The target is the Bet v I/Major latex protein domain-containing protein from Jatropha curcas: MAALIRENEVATAISPEKMFKVFVLEDSIIIPKIIPVIKSIEIIEGNGGPGTIKKTTFVEGSEVKYVKNRIDAIDKDNFIHNYTTIEGALWSDTLEKISYEIKLVPASNGGSIAKSVSKYYAKGDAKIDEEQIKAGEQQILTMFKVIETYLLANPDAY

The starting design is a 91-residue minibinder: SNREIVRQIFELILSILEIIAEAFREAQAGGGHHHHHHFRRLMSEIDAKMRELRRLLARLEGDESFDEFKEAARRMLALIEAYRDKLERRQ

The predicted pose of the binder on its target:
């Protein structure tokens, strides 16, 4: 299955430990409290390790109603989080899955560089709409910026 | 369409938050003539974009399927207002 591959890097002043805690280890508790469009993140299968499926539910009126993400790898010591989006309403006709490989690299200022490789797998011979991919990437970046700004404004939180 | 407005709201929130992060960095740098003028420019830009965000939210009228999204976006706007107030108090 051929994939459309996207690579991104985002620099932040937030430490890799706090980034990993908020986005990976305690996301089900923390993220819905900070991002208003995220109603809940629930473990629906598994125990938090590889194979775990988490369901993120968005508020009504959002472009996406929910997504299901399967954890493929978690490495706390090296700040690696790999997961696959296996279900979501908007791309069910065109995409089979989206895999994400994410690593947090410590930065010299005490912050992090988040490096990601995203692979978009087409369903059958469906054409992947790159404008929809770019729109989704912008929404992900917006959610990251919401959390980053909260943590910068509240340095003792979490 | 309301879907296009939702996408514009996300784009605008991202833009505002990038400016807020820069303004926090400028507030911490303190003191210098260049930092003070830059900080004031950033705050003015935040205010302008907040007005635009309010206008976009108003355009989602009349469709109950966007009521939850509107409330979530209003909560995000309230957080942005709090950040803006926090930045002003640092000056």

The site combines a long helix near the target's C-terminus with nearby loops. The binder's helix 1 runs along that helix, setting Phe10, Ile13, Leu14, Leu17 and Phe24 against the stretch from target Gln139 to Ala153. The binder's helix 3 covers the target loop containing Pro36 and Val37, reaches Lys39 on the adjoining strand and meets a second loop, Val59 to Glu63. Nothing here has been assayed: all structures and effects on binding are model predictions. Each mutant is made from, and compared with, the best design so far, called the reference.

## Mutant 1: A21F/A72Y

The sequence containing A21F/A72Y is predicted to bind the target far more loosely. In the reference, Ala21 on the binder's helix 1 only grazes target Leu152, while Ala72 on helix 3 sits against target Pro36 and Val37. The mutant cannot be placed reliably, so its contacts are unknown. Both mutations exchange a methyl group for an aromatic ring, and crowding is a plausible cause, particularly where Ala72 already meets the loop. Neither can be blamed alone, and the starting design remains the reference.

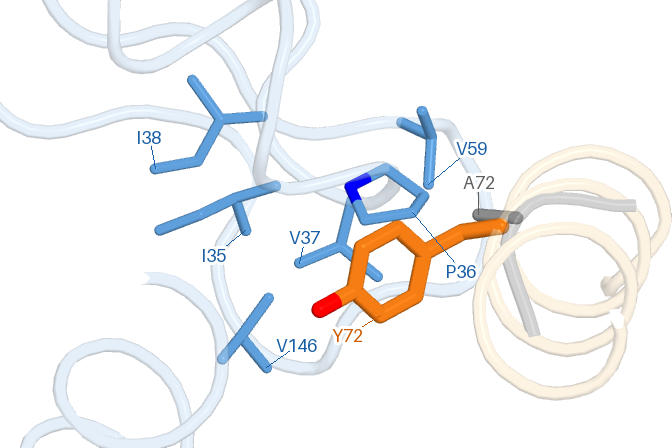
A72Y with the mutant laid onto the reference pose, near target Pro36, Val37 and Val59; in the close-ups, the old side chain is gray, the new one orange and target residues blue. Each close-up shows one of several predicted models, with close polar atoms joined by dashes; a bond that most other predictions lack is treated as absent in the text.

## Mutant 2: R75K

What R75K does, in the model, is leave binding about as it was. Binder Arg75, on helix 3, rests against target Pro36, and lysine does the same. Both offer a long aliphatic stem with a positive tip, so the contact probably has no need of arginine's guanidinium group. The mutation is not carried forward.

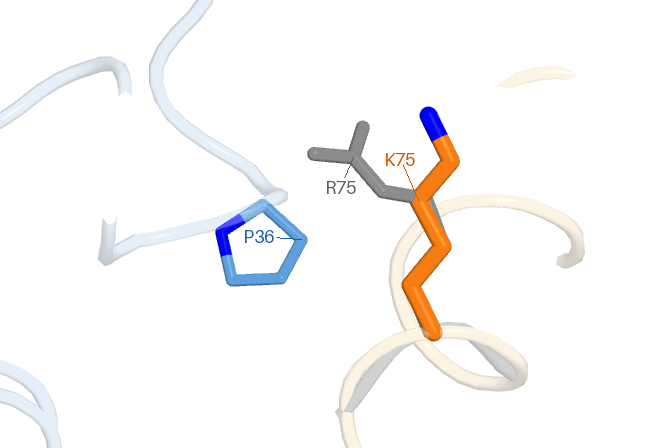
R75K beside target Pro36.

## Mutant 3: R7I/E68G/K86E

Predicted affinity is reduced after R7I/E68G/K86E. In the reference, binder Arg7 on helix 1 forms a salt bridge with target Glu63. On helix 3, Glu68 pairs with target Lys39, lies against Val59 and Glu60, and hydrogen-bonds to the Glu60 backbone, while Lys86 hydrogen-bonds to the backbone of target Ala153.

None of the replacements keeps a steady contact, and binder Arg3 also loses its hydrogen bonds to the backbone of target Gly61 and Ser62. Binder Glu18 and Ile20 pick up packing on target Lys145 and Thr149, respectively, but this apparently cannot make up for the lost polar anchors. The reference stays.

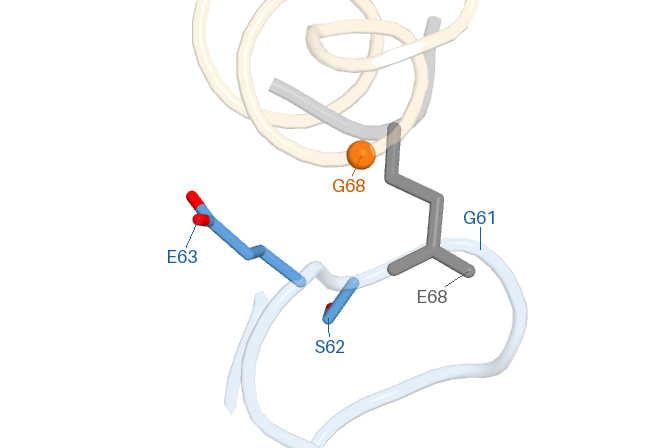
E68G with the reference binder laid onto the new pose, near target Gly61, Ser62 and Glu63.

## Mutant 4: R7A/L14M/E68I

When R7A/L14M/E68I is introduced, the modelled complex is much weaker. No dependable pose emerges. Alanine and isoleucine cannot form the salt bridges that binder Arg7 and Glu68 make with target Glu63 and Lys39. Binder Leu14, which nestles against Leu141, Thr142 and Lys145 on the target helix, becomes a more flexible but still nonpolar methionine. The lost charges are the likelier cause on chemical grounds, though the effects are not separated. All three mutations are dropped.

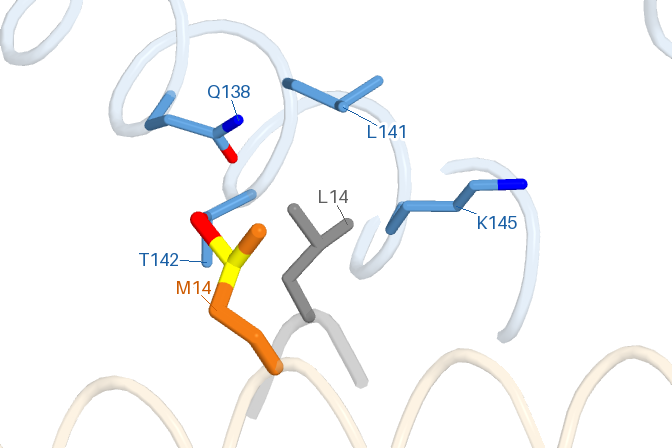
L14M among target Gln138, Leu141, Thr142 and Lys145.

## Mutant 5: F66H

Following F66H, predicted binding is reduced. Phe66, early in the binder's helix 3, lies against target Gly61, and histidine keeps that contact. The visible loss is elsewhere, in the hydrogen bonds from binder Arg3 to the backbone of target Gly61 and Ser62. A more polar ring may sit less well here, against either the loop or the binder's own helices, but the contacts do not settle the cause. The reference keeps Phe66.

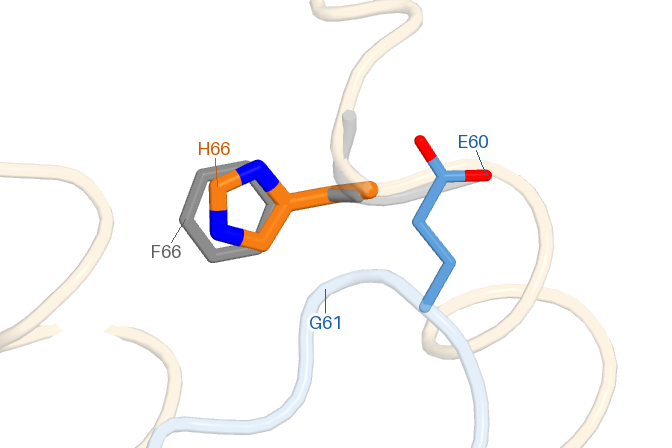
F66H next to target Glu60 and Gly61.

## Mutant 6: L17A/R75K

For binding to the target, L17A/R75K is predicted to be harmful. Leu17, on the binder's helix 1, spans target Lys145, Val146 and Thr149, whereas alanine reaches only Lys145. Binder Lys75 still touches target Pro36. Binder Ile20 gains contact with target Thr149, and Phe69 and Ala72 with target Val59, while Arg3 again loses its bonds to the loop backbone.

Since R75K alone makes little difference, L17A is the probable cause: a methyl group seems too small to cover this nonpolar patch. The pair is not kept.

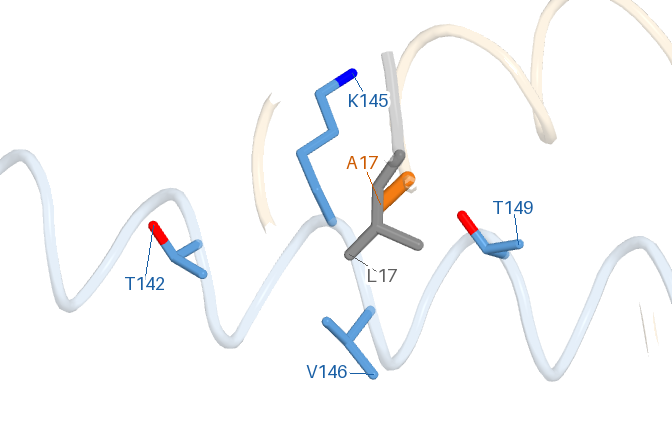
L17A facing target Thr142, Lys145, Val146 and Thr149.

## Mutant 7: E68L

The sequence containing E68L is expected to bind far more loosely. This single mutation leaves the binder without a credible pose. Leucine could in principle pack against target Val59, but it can neither pair with target Lys39 nor accept a hydrogen bond from the Glu60 backbone. Those polar interactions appear to outweigh any repulsion between binder Glu68 and the nearby target Glu60. They may also account for part of the losses in mutants 3 and 4. Glu68 stays.

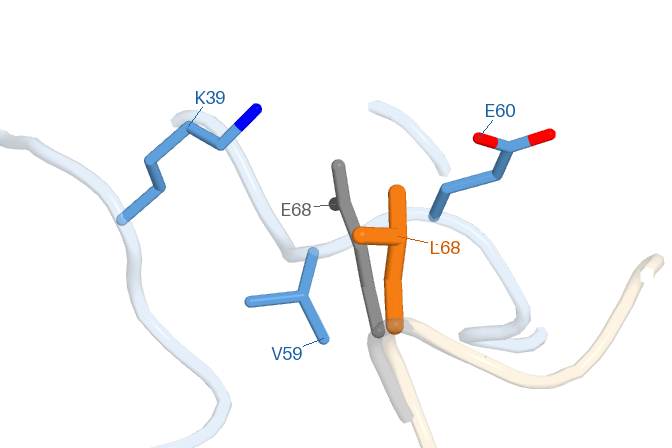
E68L with the mutant laid onto the reference pose, near target Lys39, Val59 and Glu60.

## Mutant 8: G32V

What G32V does is boost predicted binding. Position 32 lies in a binder loop, and neither glycine nor valine has steady contact with the target. Valine restricts the backbone more, so it may act through the binder's shape, though the contacts offer no direct explanation.

Binder Glu18 gains packing on target Lys145, and binder Arg25 comes near that same lysine despite their like charges. The Arg3 hydrogen bonds to the loop backbone disappear here too, so their loss alone is unlikely to explain the earlier setbacks. This mutant becomes the reference.

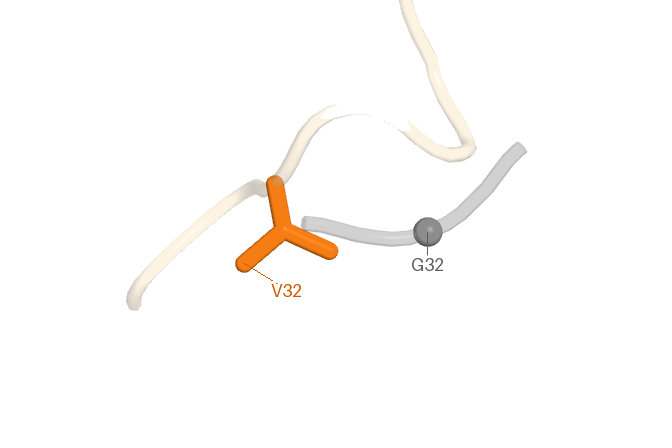
G32V with the previous reference laid onto the new pose and no target residue close enough to draw.

## Mutant 9: S65N/E68W/R75I

Computed affinity is sharply reduced after S65N/E68W/R75I. All three positions are on the binder's helix 3. In the reference, Ser65 makes a backbone-to-backbone hydrogen bond with target Gly61, Glu68 engages target Lys39 and Glu60, and Arg75 leans on target Pro36. The mutant has no trustworthy pose. Tryptophan removes the carboxylate at 68 and adds bulk, which fits the E68L result, but the other mutations may contribute. None is retained.

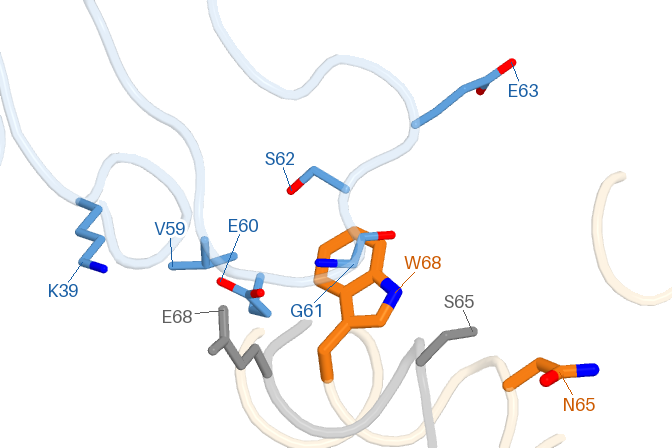
E68W and S65N near target Lys39 and the loop from Val59 to Glu63.

## Mutant 10: H37G/F66M

When H37G/F66M is introduced, the predicted complex is much tighter. Binder position 37, on helix 2, has no steady target contact before or after. Binder Met66 takes over the phenylalanine's contact with target Gly61. Around it the interface shifts: binder Arg3 now packs against target Glu63 and forms a salt bridge with it, Arg7 gains a hydrogen bond to target Gln132, and Ser65 gives up its backbone bond to target Gly61.

Methionine is flexible and, unlike the histidine tried earlier, nonpolar, which may let the binder settle better against this loop. H37G could also act through the fold, so the credit belongs to the pair. Both enter the reference.

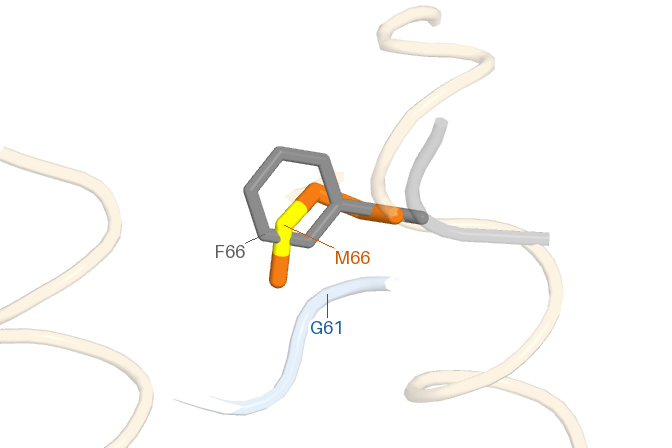
F66M against target Gly61.

## Mutant 11: A27L

Following A27L, modelled binding is reduced. Position 27, late in the binder's helix 1, makes no steady target contact with either side chain. Nearby, binder Phe24 loses its packing on target Thr149, and binder Arg25 loses its salt bridge with target Glu148 while moving away from Lys145. The larger leucine may nudge this end of the helix, although any such effect is indirect. The reference keeps Ala27.

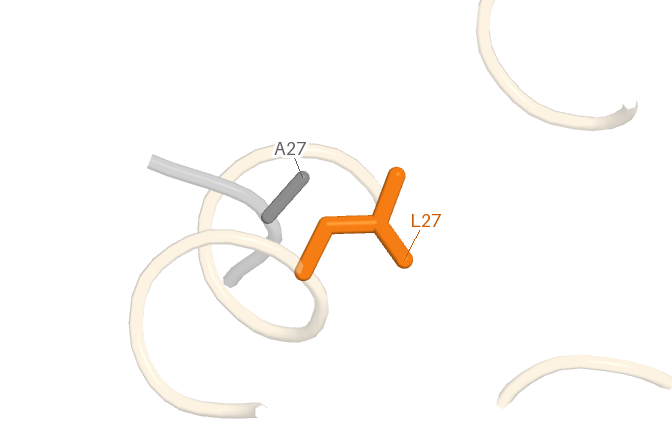
A27L, with no target residue near enough to be shown.

## Mutant 12: I13V/A21I/M43L

For binding to the target, I13V/A21I/M43L is predicted to be beneficial. On the binder's helix 1, Val13 preserves the isoleucine's contact with target Thr142. Ala21 only brushes target Glu148, Thr149 and Leu152, whereas Ile21 packs properly on Glu148 and Leu152. Position 43, on helix 2, has no steady target contact in either form.

Filling the space at 21 with a medium-sized aliphatic group is the most visible explanation, but it is not tested alone. The Phe24 and Arg25 contacts lost with A27L vanish here as well, so they seem dispensable and leave that earlier result unexplained. All three mutations join the reference.

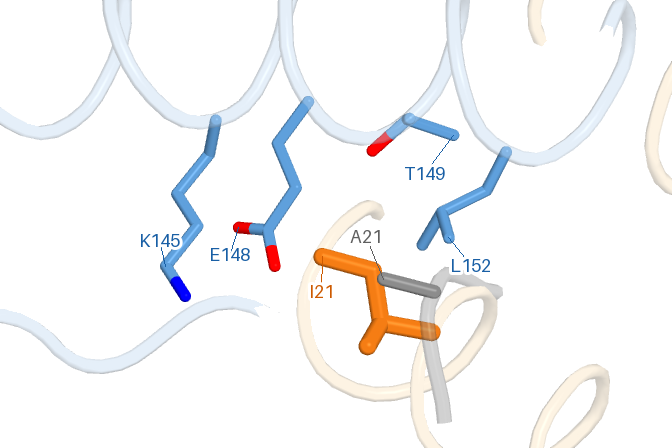
A21I among target Lys145, Glu148, Thr149 and Leu152.

## Mutant 13: L17Y/F69H

The sequence containing L17Y/F69H is predicted to bind far more loosely. In the reference, binder Leu17 fits against target Lys145, Val146 and Thr149. Phe69, on the binder's helix 3, covers target Val37, Val59 and Gly61, and its backbone hydrogen-bonds to that of Glu60. The mutant yields no reliable pose. Tyrosine may be too bulky for the leucine's place, and histidine too polar for the valines; either or both could be responsible. The reference is unchanged.

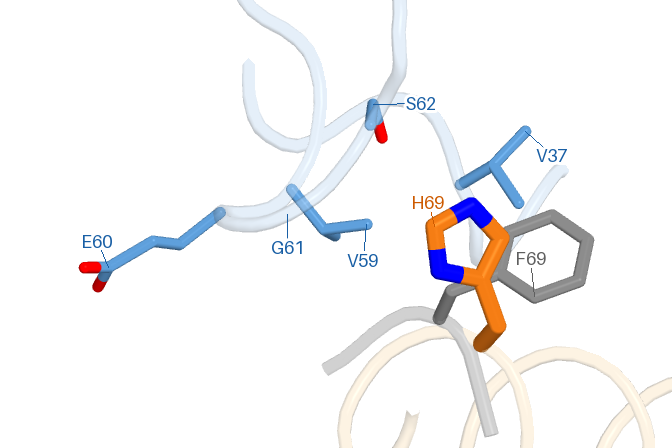
F69H near target Val37, Val59, Glu60, Gly61 and Ser62.

## Mutant 14: E11I/Y83F

What E11I/Y83F does, by prediction, is leave binding roughly where it was. On the binder's helix 1, Ile11 touches target Gln138 just as the glutamate does. On helix 3, Phe83 keeps the tyrosine's contacts with target Thr149 and Ala153 and adds Tyr150. Binder Ala72 also reaches target Val59, and Lys86 gains packing on target Ala153 and a hydrogen bond to Asn154.

The extra contacts bring no clear advantage. Unless the mutations cancel, neither the charge at 11 nor the hydroxyl at 83 matters much. The pair is not adopted.

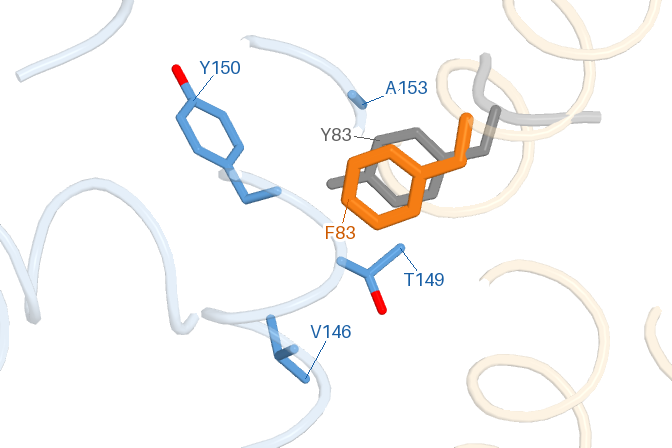
Y83F beside target Val146, Thr149, Tyr150 and Ala153.

## Mutant 15: R3S/I20E/E68Y

Predicted affinity is greatly reduced after R3S/I20E/E68Y. On the binder's helix 1, Ser3 lacks the arginine's salt bridge to target Glu63, and Glu20 only skims target Thr149, where isoleucine packs. Binder Tyr68 lies against target Ser62 and Glu63, abandoning the glutamate's contacts with Lys39, Val59 and Glu60. The unmutated Arg7 also loses hold of target Glu63 and Gln132.

New packing along the target helix, from binder Ile21, Tyr83 and Lys86, does not compensate. The polar network around the loop comes apart, which probably drives the decline, though no single mutation is isolated. The reference stands.

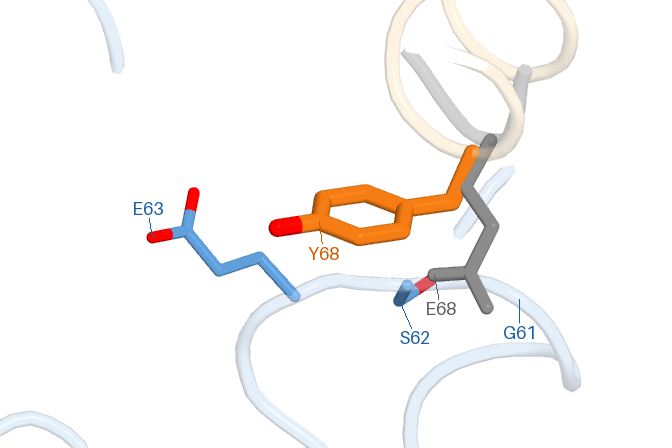
E68Y with the reference binder laid onto the new pose, near target Gly61, Ser62 and Glu63.

## The resulting design

The best design is mutant 12, which carries I13V/A21I/G32V/H37G/M43L/F66M. It is predicted to bind far better than the starting design, with a confidently modelled interface.

Its sequence is: SNREIVRQIFELVLSILEIIIEAFREAQAGGVHHHHGHFRRLLSEIDAKMRELRRLLARLEGDESMDEFKEAARRMLALIEAYRDKLERRQ

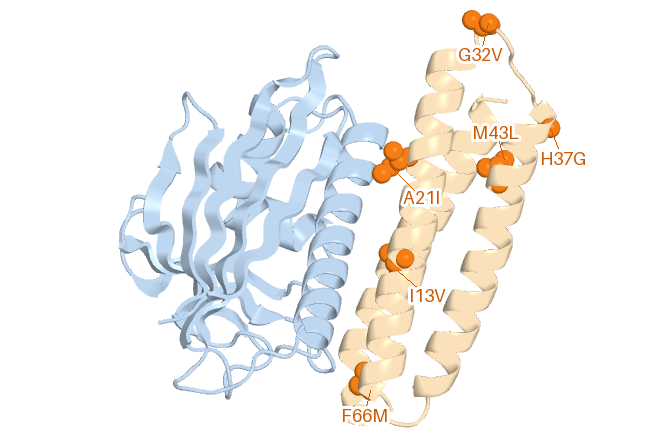
The whole final complex, with the target pale blue, the binder pale orange and side chains that differ from the start as orange spheres.

## What the target wants

The predictions favor a nonpolar face along the target helix from Gln139 to Ala153, supplied by binder Phe10, Val13, Leu14, Leu17, Ile20, Ile21 and Phe24, with an aromatic ring at 83. Medium-sized aliphatic side chains appear to suit 17 and 21. Alanine at 17 is disfavored, and aromatics at either position occur only in combinations with much weaker predicted binding.

At the target loops, the clearest preference is for binder Glu68, paired with target Lys39 and the Glu60 backbone. Every mutant that replaces it fares worse, although only leucine is tested alone. The best design also sets Arg3 and Arg7 against target Glu63, and uses Phe69, a small Ala72, Met76 and the stem of Arg75 to cover the patch formed by target Pro36, Val37 and Val59. Lysine serves about as well at 75. At 66 the models favor a nonpolar residue, with methionine in the best design, over histidine.

On this computed evidence, avoid stripping the charges that face the target loops, putting polar groups into the nonpolar face, or adding bulk where the fit is already close. Positions away from the interface also deserve attention, since Val32 helps and Leu27 hurts predicted binding without either making steady contact with the target.